Biochemist: This site on an ABM domain-containing protein from Aerococcus mixes hydrophobic strand residues with loops carrying both charges. How can an antibody Fv cover the greasy parts without stranding a charge?

The target: MFVILQKITTEAEHTEDVIKKLGDREIITEQDGFVDMSVLKGEEQEDGKDVIFVIGRWENKDAWAAWEASDKRDQPNDPDKAEIVSMTAGKFDSQVILESK

The starting Fv: VH: EVQLVESGGGLVQPGGSLRLSCAASGFNFELYKINWVRQAPGKGLEWVGFIRDAEDFYTTEYSTSVKGRFTISRDNSKNTLYLQMNSLRAEDTAVYYCARVLFFGNLDFWGQGTLVTVSS VL: DIQMTQSPSSLSASVGDRVTITCRASSSVNSLHWYQQKPGKAPKLLIYDSSTLQSGVPSRFSGSGSGTDYTLTISSLQPEDFATYYCQQFDPYTYTFGQGTKLEIK

Predicted starting complex, target first:
């Protein structure tokens, strides 16, 4: 499984709008090899700001690379960049280590 | 207020090198893709290349006319975009603009430009 | 690479005229943008995504088109509209400008 992890920092007044707009990105669900996307809202703030993580799961790196190369990105309904304080992203190979029976 | 200010232009001989800077302010620089676009005197606009944002891991793309000779980089701690130009040729003589991407590839803000003259 | 061809390359028109500039792509594009550039100045975004006016652009400017054929129209030319106009397309790897259309008074 190939994973894109984003850490997003927001002012508290903008956090719910950012999360909503991330969920409005339904076009990504049509991409071959997309598995799912989760938003994690941190229970604690950093320096008085909210922290959220976005976990995008892909079947493999090539599926994500096809999405990166697509012209379907940078949509008008994406989160307003003025509502975001900062963002960092990482690429990861993942596997399930333990699974419920 | 959104601003983009290019600097570092000047006169350089063929085969030489020059580094341009684009200082950004008034917006969250790391969240925007930024282009370099050039315009030779009396000519049209020509795309040079661009650097992607944090979401896309700051990767770069170049026009075929400059690929292998020019390198785009950014220093997000200084809100500054760079264009390293090597192996300069007379046809690289132009005003160089930096321009940010909003969405759909539109360039909604441009700097004032900086002149590069490549001449013997 | 997609080529963008503007027509005409230049034109002369009078204040109050209706002016139409066309842009043709060598293959279908999804989004096309229009820029105005006055002598000695940086380009300015006028219209994005074929037909949407940028904030602060007068309503006499309009854009239309899809696929390979796009137009920029000025419904009643004003003295400040004398400039060079560029169309531009992108894909995730490249940006392409038309060669420009110079609009002159006369």
């Amino acid at each position: 499984m190939f994973v894109i992890l984003q850490k997003i920092t927001t002012e508290a007044e903008h956090t719910e709008d950012v999360i909503k707009k991330l969920g409005d990105r339904e076009i990504i669900t049509e991409q071959d090899g997309f598995v799912d996307m989760s938003v994690l809202k941190g229970e604690e703030q950093e320096d008085g700001k909210d922290v959220i993580f976005v976990i995008g799961r892909w079947e493999n790196k090539d599926a994500w690379a096809a999405w990166e190369a697509s012209d379907k990105r940078d949509q008008p309904n994406d989160p307003d960049k003025a509502e975001i304080v900062s963002m960092t992203a990482g690429k990861f190979d993942s596997q399930v280590i333990l699974e419920s029976k | 207020e959104v601003q983009l200010v290019e600097s570092g232009g000047g006169l350089v001989q063929p085969g030489g090198s020059l580094r341009l800077s684009c200082a950004a302010s008034g917006f969250n620089f790391e969240l925007y893709k930024i282009n370099w676009v050039r315009q030779a005197p009396g000519k049209g606009l020509e795309w040079v290349g661009f650097i992607r944002d944090a979401e896309d891991f700051y990767t770069t793309e170049y026009s075929t006319s400059v690929k292998g000779r020019f390198t785009i980089s950014r220093d997000n701690s200084k809100n500054t975009l760079y264009l390293q130009m090597n192996s300069l040729r007379a046809e690289d003589t132009a005003v160089y603009y930096c321009a940010r991407v909003l969405f759909f590839g539109n360039l909604d803000f441009w700097g004032q430009g900086t002149l590069v003259t490549v001449s013997s | 690479d997609i080529q963008m061809t503007q027509s005409p390359s230049s034109l002369s028109a009078s204040v109050g005229d209706r002016v139409t500039i066309t842009c043709r792509a060598s293959s279908s594009v999804n989004s096309l943008h229009w820029y105005q550039q006055k002598p000695g100045k940086a380009p300015k975004l006028l219209i994005y995504d074929s037909s949407t006016l940028q904030s602060g652009v007068p309503s006499r400017f309009s854009g239309s088109g899809s696929g390979t054929d796009y137009t920029l129209t000025i419904s009643s030319l004003q003295p400040e509209d004398f400039a060079t106009y560029y169309c531009q397309q992108f894909d995730p790897y490249t940006y392409t400008f038309g060669q420009g259309t110079k609009l002159e008074i006369k």

Structural biologist: Every structure and outcome here is a model's prediction, with nothing measured. Numbering runs sequentially along each chain.

Biochemist: Would you expect light-chain Pro92Trp, in CDR-L3, to help engage the target?

Structural biologist: No, it is predicted to hinder engagement. Proline rests against target Ala69, Ser70 and Asp71, while the mutant has no reliable pose. Tryptophan may be too bulky there.

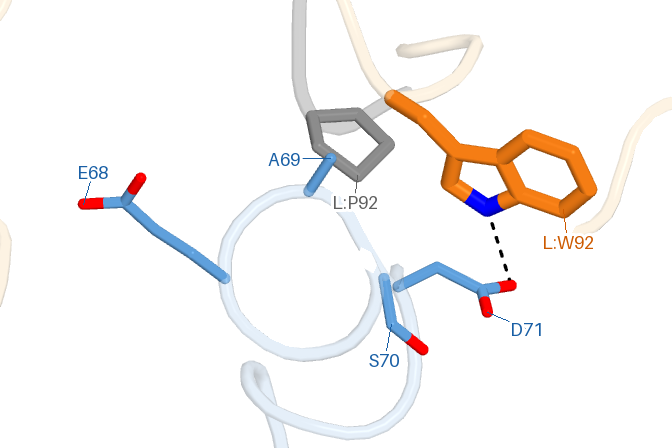
Light-chain Pro92Trp near target Ala69, Ser70 and Asp71, with the old side chain gray, the new one orange and target residues blue. Here and below, any dashes link polar atoms that lie close in one sampled model; a bond that most other predictions lack is treated as absent in the text.

Biochemist: Is neighbouring light-chain Tyr93Ile favourable or unfavourable?

Structural biologist: Neither; it looks neutral in the model. Tyrosine's contact with target Ala69 goes, while heavy-chain Phe103 and Phe104 pick up target Gln75. The ring seems dispensable, but the starting design remains the current lead.

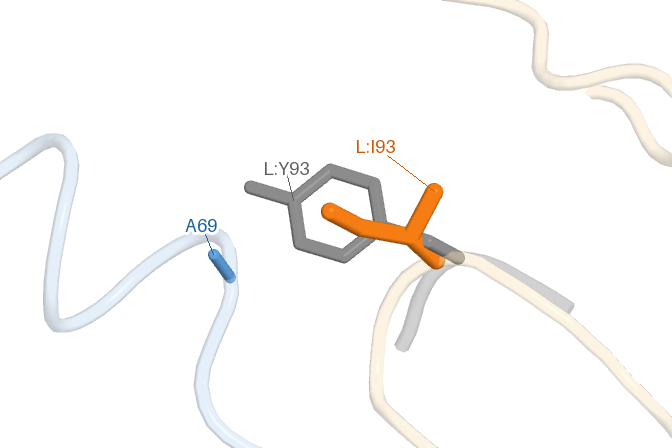
Light-chain Tyr93Ile beside target Ala69.

Biochemist: Does heavy-chain Leu102Glu, in CDR-H3, reduce affinity?

Structural biologist: Yes, predicted affinity falls sharply. Leucine only grazes target Lys81, yet glutamate leaves no dependable pose. That faint contact hardly explains it; perhaps leucine supports the loop's shape.

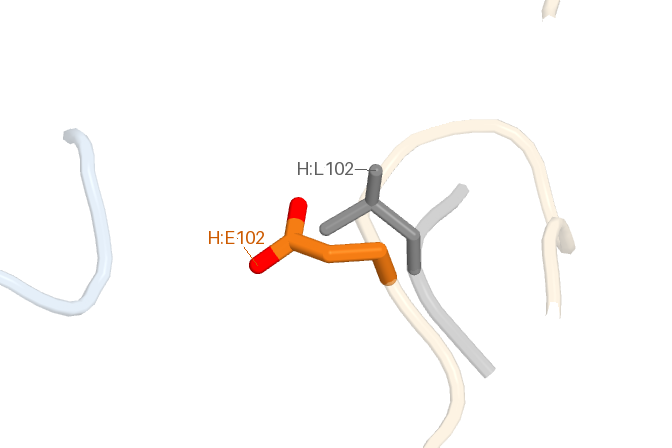
Heavy-chain Leu102Glu, with no target residue close enough to draw.

Biochemist: What's the likely effect of heavy-chain Leu31Asp, in CDR-H1?

Structural biologist: A large predicted loss in binding. Leucine lies against target Lys81 and Ile84, with its backbone hydrogen-bonded to Lys81. Aspartate could in principle pair with that lysine, but no convincing complex emerges.

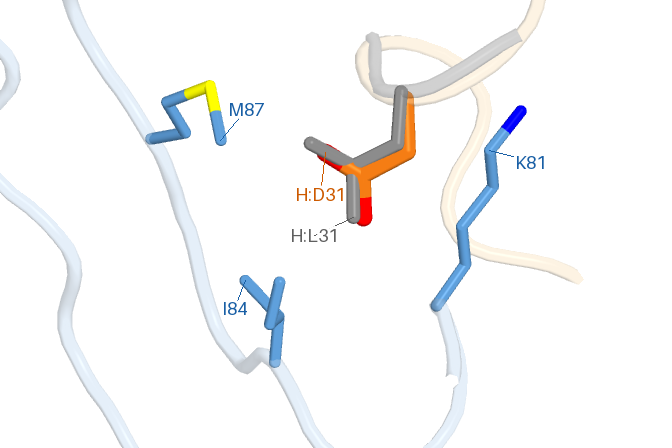
Heavy-chain Leu31Asp laid onto the earlier pose, near target Lys81, Ile84 and Met87.

Biochemist: Would you expect heavy-chain Leu31Ser to help?

Structural biologist: No, it should hinder engagement severely, and the pose is again uncertain. Serine is uncharged, so the shared problem is probably losing leucine's hydrophobic cover over target Ile84 and the Lys81 stem.

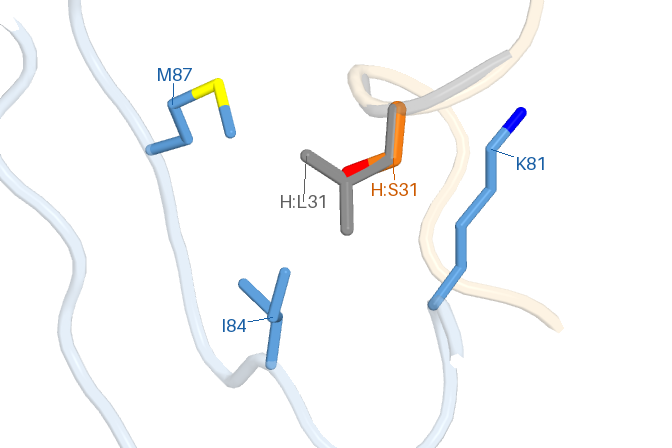
Heavy-chain Leu31Ser laid onto the earlier pose, near target Lys81, Ile84 and Met87.

Biochemist: Are heavy-chain Tyr32Arg and Glu55Ser, with light-chain Asn30Leu, favourable or unfavourable?

Structural biologist: Strongly unfavourable in the prediction, with no trustworthy pose. Originally Tyr32 leans on target Lys81, Glu55 salt-bridges target Arg25 and Arg73, and Asn30 hydrogen-bonds target Asp71. Each replacement changes that chemistry, so blame cannot be assigned.

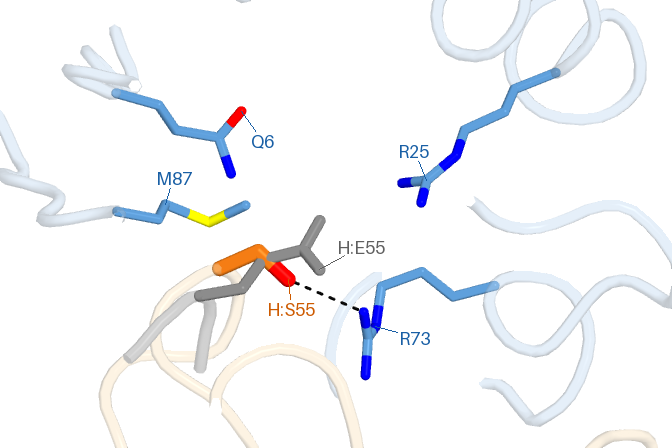
Heavy-chain Glu55Ser near target Gln6, Arg25, Arg73 and Met87.

Biochemist: Does heavy-chain Phe57His, in CDR-H2, reduce affinity?

Structural biologist: Yes, computed affinity drops steeply. Phenylalanine nestles among target Ile4, Trp64, Ala89, Gly90 and Lys91, whereas the mutant cannot be placed confidently. Histidine's smaller, polar ring presumably suits this largely hydrophobic patch poorly.

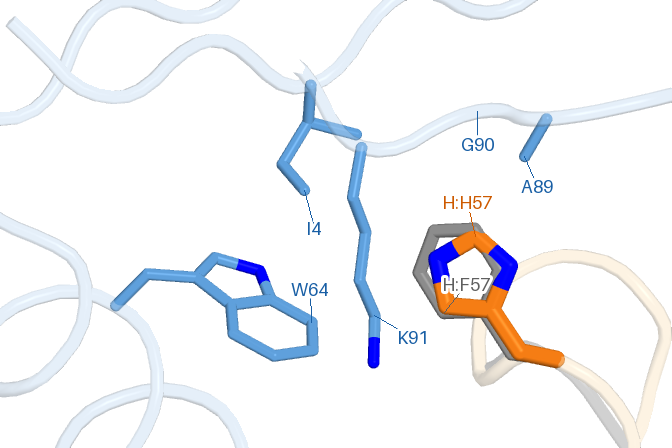
Heavy-chain Phe57His laid onto the earlier pose, among target Ile4, Trp64, Ala89, Gly90 and Lys91.

Biochemist: What's the likely effect of heavy-chain Phe103Tyr?

Structural biologist: A predicted gain, making this the current lead. The ring shifts from target Asp74 and Pro76 to Gln75 and Pro76, and heavy-chain Phe104 gains a backbone-to-backbone hydrogen bond with Asp74. Better loop seating may outweigh a new like-charge approach between heavy-chain Lys33 and target Arg73.

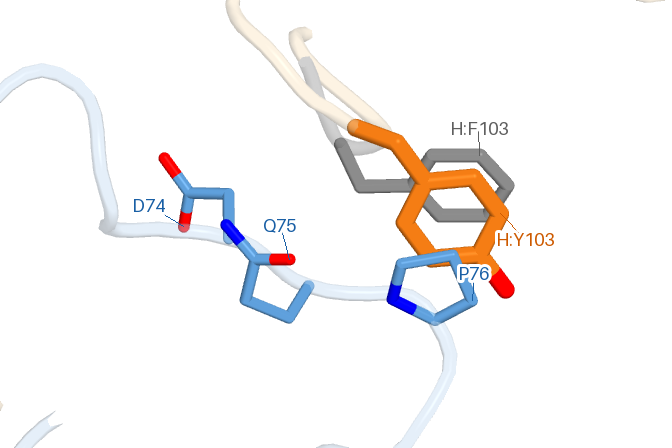
Heavy-chain Phe103Tyr beside target Asp74, Gln75 and Pro76.

Biochemist: Would you expect heavy-chain Tyr32Gln and Phe104Leu, with light-chain Pro92Asn, to help?

Structural biologist: No, they are predicted to hinder engagement greatly. Asn92 hydrogen-bonds the backbone of target Ala69 and Ser70, but Gln32 lets go of target Lys81, and Leu104 gives up Gln75 and Pro76 while holding Asp74. Heavy-chain Asn28 and Leu31 also lose hydrogen bonds. The new bonds apparently cannot offset the combined losses.

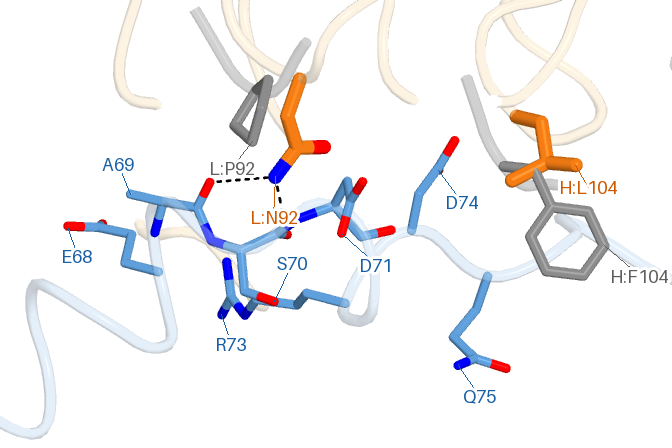
Heavy-chain Phe104Leu and light-chain Pro92Asn near target Ala69, Ser70, Asp74 and Gln75.

Biochemist: Are light-chain Ser31Asn, Phe90Tyr and Tyr93Asn together favourable or unfavourable?

Structural biologist: Neither; the prediction looks neutral, so the lead stays. Asn31 now brushes target Asp71, Tyr90 rests on it as phenylalanine does, and Asn93 only skims target Ala69.

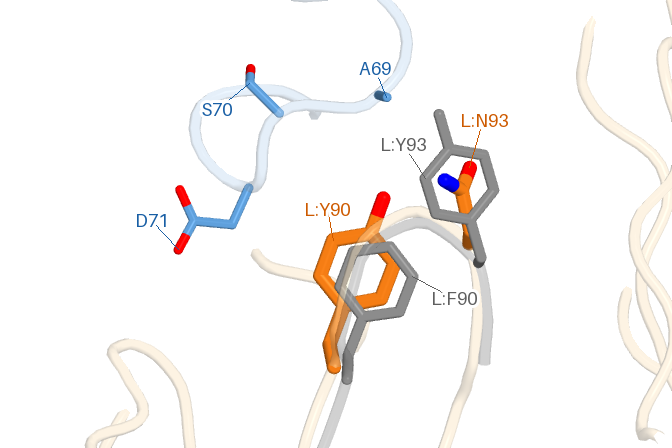
Light-chain Phe90Tyr and Tyr93Asn near target Ala69, Ser70 and Asp71.

Biochemist: Does heavy-chain Arg52Lys, in CDR-H2, reduce affinity?

Structural biologist: No, predicted affinity increases, and this becomes the current lead. Arginine makes no lasting contact, while lysine lies along target Glu68, forming a salt bridge and hydrogen-bonding its backbone. The charge is unchanged, so the slimmer tip probably fits better.

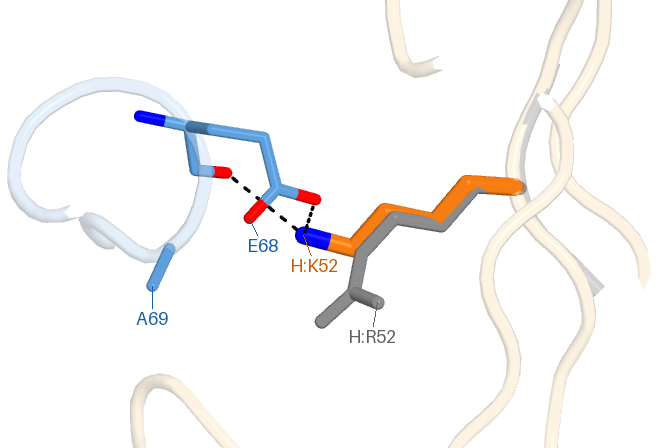
Heavy-chain Arg52Lys beside target Glu68 and Ala69.

Biochemist: What's the likely effect of heavy-chain Ala54Ile and Phe57Val with light-chain Asn30Glu?

Structural biologist: A large predicted loss, with no credible pose. Isoleucine adds bulk where alanine grazes target Met87 and Ala89, valine may underfill the Trp64 patch, and glutamate replaces the hydrogen-bond partner of target Asp71 with a like charge. Any could contribute.

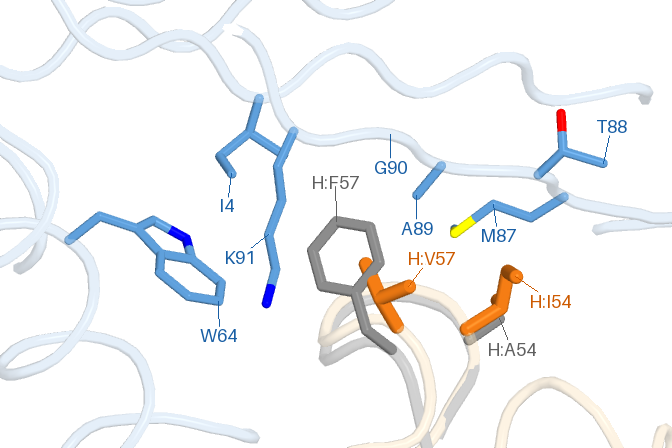
Heavy-chain Phe57Val and Ala54Ile near target Ile4, Trp64, Met87 and Ala89.

Biochemist: Would you expect heavy-chain Tyr32Phe, Leu102Pro and Tyr103Gly to help?

Structural biologist: No, they should hinder engagement. Phe32 keeps target Lys81 and adds Pro79, and Pro102 reaches target Asn77, Asp78 and Pro79. But Gly103 scarcely meets Gln75 and Pro76, and heavy-chain Leu31 and Lys52 lose hydrogen bonds. Together, the mutations seem to trade away better contacts than they add.

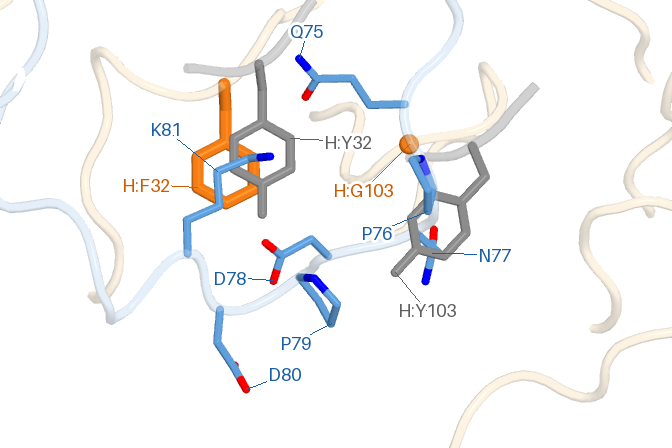
Heavy-chain Tyr103Gly and Tyr32Phe along target Gln75 through Lys81.

Biochemist: Is light-chain Phe90Tyr alone favourable or unfavourable?

Structural biologist: Neither; it is modelled as neutral and is not kept. Both rings sit against target Asp71, and the hydroxyl finds no steady target partner.

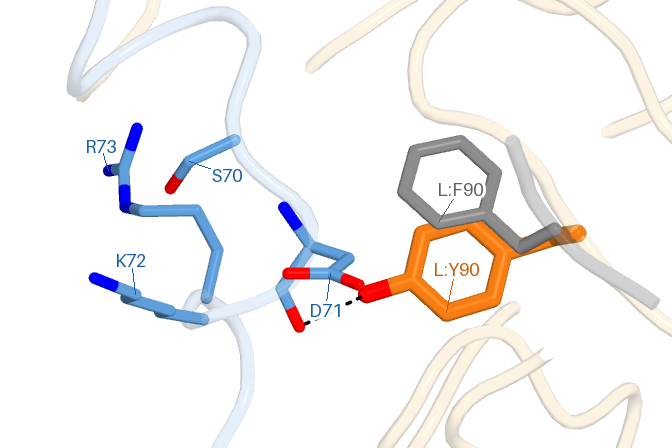
Light-chain Phe90Tyr near target Ser70, Asp71, Lys72 and Arg73.

Biochemist: Do light-chain Phe90Tyr, Asp91Asn and Tyr93Asn together reduce affinity?

Structural biologist: No, predicted affinity rises, and all three enter the current lead. Tyr90 now hydrogen-bonds the backbone of target Ala69, and Asn93 keeps tyrosine's contact with that residue. Position 91 makes no steady contact either way. Removing its charge near an acidic surface may help, but no mutant isolates that.

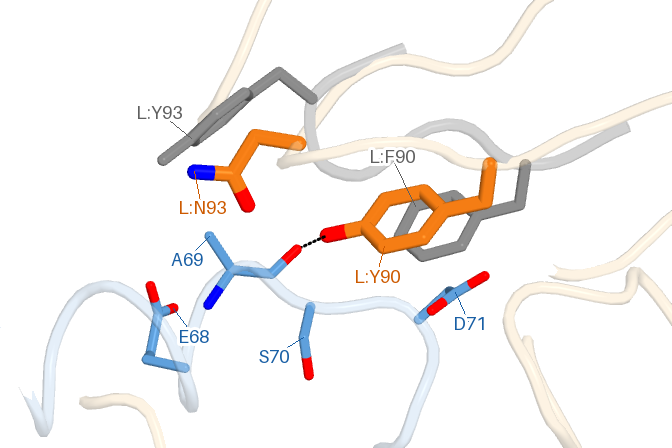
Light-chain Phe90Tyr and Tyr93Asn near target Glu68, Ala69, Ser70 and Asp71.

Biochemist: What's the likely effect of light-chain Asn93Arg?

Structural biologist: A predicted loss. The contact with target Ala69 disappears, and heavy-chain Lys52 packs less against target Glu68. Isoleucine loses Ala69 harmlessly in the earlier design, so arginine's length or charge is the likelier cause.

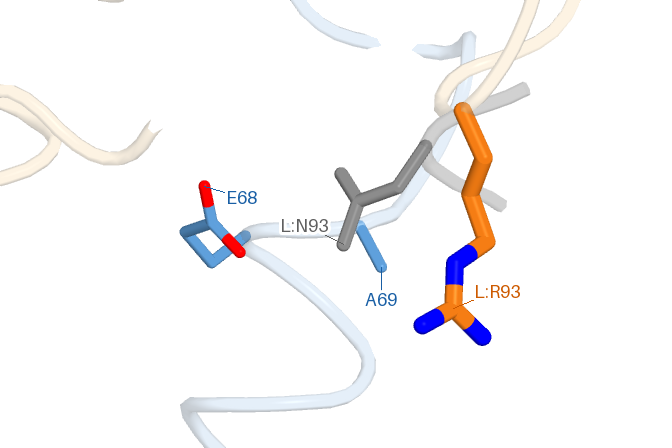
Light-chain Asn93Arg near target Glu68 and Ala69.

Biochemist: Would you expect heavy-chain Glu55Met to help?

Structural biologist: No, it is expected to hinder engagement. Methionine still touches target Gln6 and Met87, but forfeits the hydrogen bond to Gln6 and the salt bridges to Arg25 and Arg73. Packing apparently cannot replace that charge pairing.

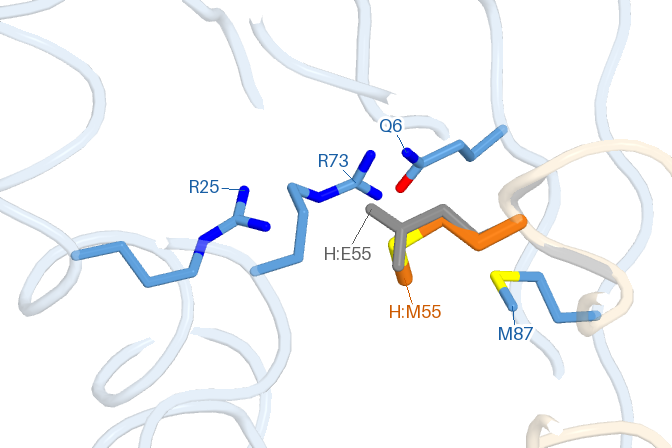
Heavy-chain Glu55Met among target Gln6, Arg25, Arg73 and Met87.

Biochemist: Is heavy-chain Gly105Ser, in CDR-H3, favourable or unfavourable?

Structural biologist: Favourable in the prediction, so it joins the current lead. Neither residue steadily touches the target, so contacts do not explain it. Serine might stiffen the loop.

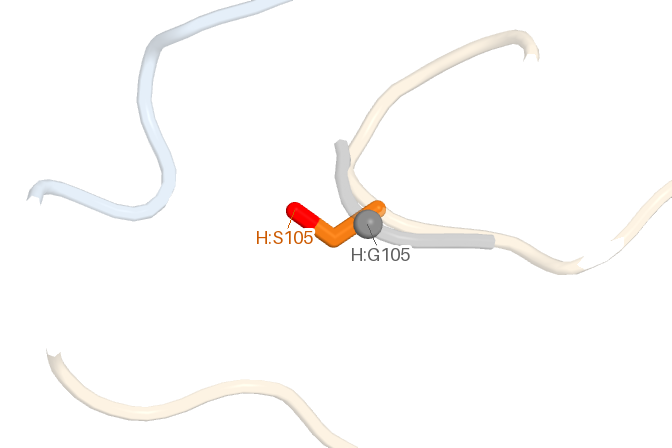
Heavy-chain Gly105Ser, with no target residue close enough to draw.

Biochemist: Which design comes out best overall?

Structural biologist: That one, with a confidently modelled interface and far better predicted binding than the start. It carries heavy-chain Arg52Lys, Phe103Tyr and Gly105Ser, plus light-chain Phe90Tyr, Asp91Asn and Tyr93Asn.

Its sequence: VH: EVQLVESGGGLVQPGGSLRLSCAASGFNFELYKINWVRQAPGKGLEWVGFIKDAEDFYTTEYSTSVKGRFTISRDNSKNTLYLQMNSLRAEDTAVYYCARVLYFSNLDFWGQGTLVTVSS VL: DIQMTQSPSSLSASVGDRVTITCRASSSVNSLHWYQQKPGKAPKLLIYDSSTLQSGVPSRFSGSGSGTDYTLTISSLQPEDFATYYCQQYNPNTYTFGQGTKLEIK

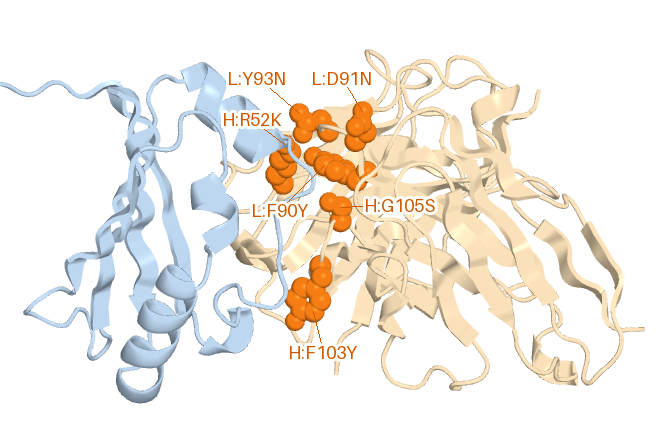
The final complex, with the target pale blue, the binder pale orange and side chains differing from the start as orange spheres.

Biochemist: So what does this target want from a binder?

Structural biologist: The predictions favour hydrophobic anchors flanked by well-placed charges. In the heavy chain, that means Phe57 on the target's Trp64 patch, Leu31 over Ile84 and Lys81, and aromatic rings at 103 and 104 against Gln75 and Pro76. Heavy-chain Glu55 should face target Arg25 and Arg73, with Lys52 reaching Glu68. In the light chain, they favour Tyr90, Asn91 and Asn93 as a set, with compact Pro92 against target Ala69.

They disfavour small polar residues at heavy-chain 31, histidine at 57, glutamate at 102 and loss of the acid at 55, along with tryptophan at light-chain 92 and arginine at 93.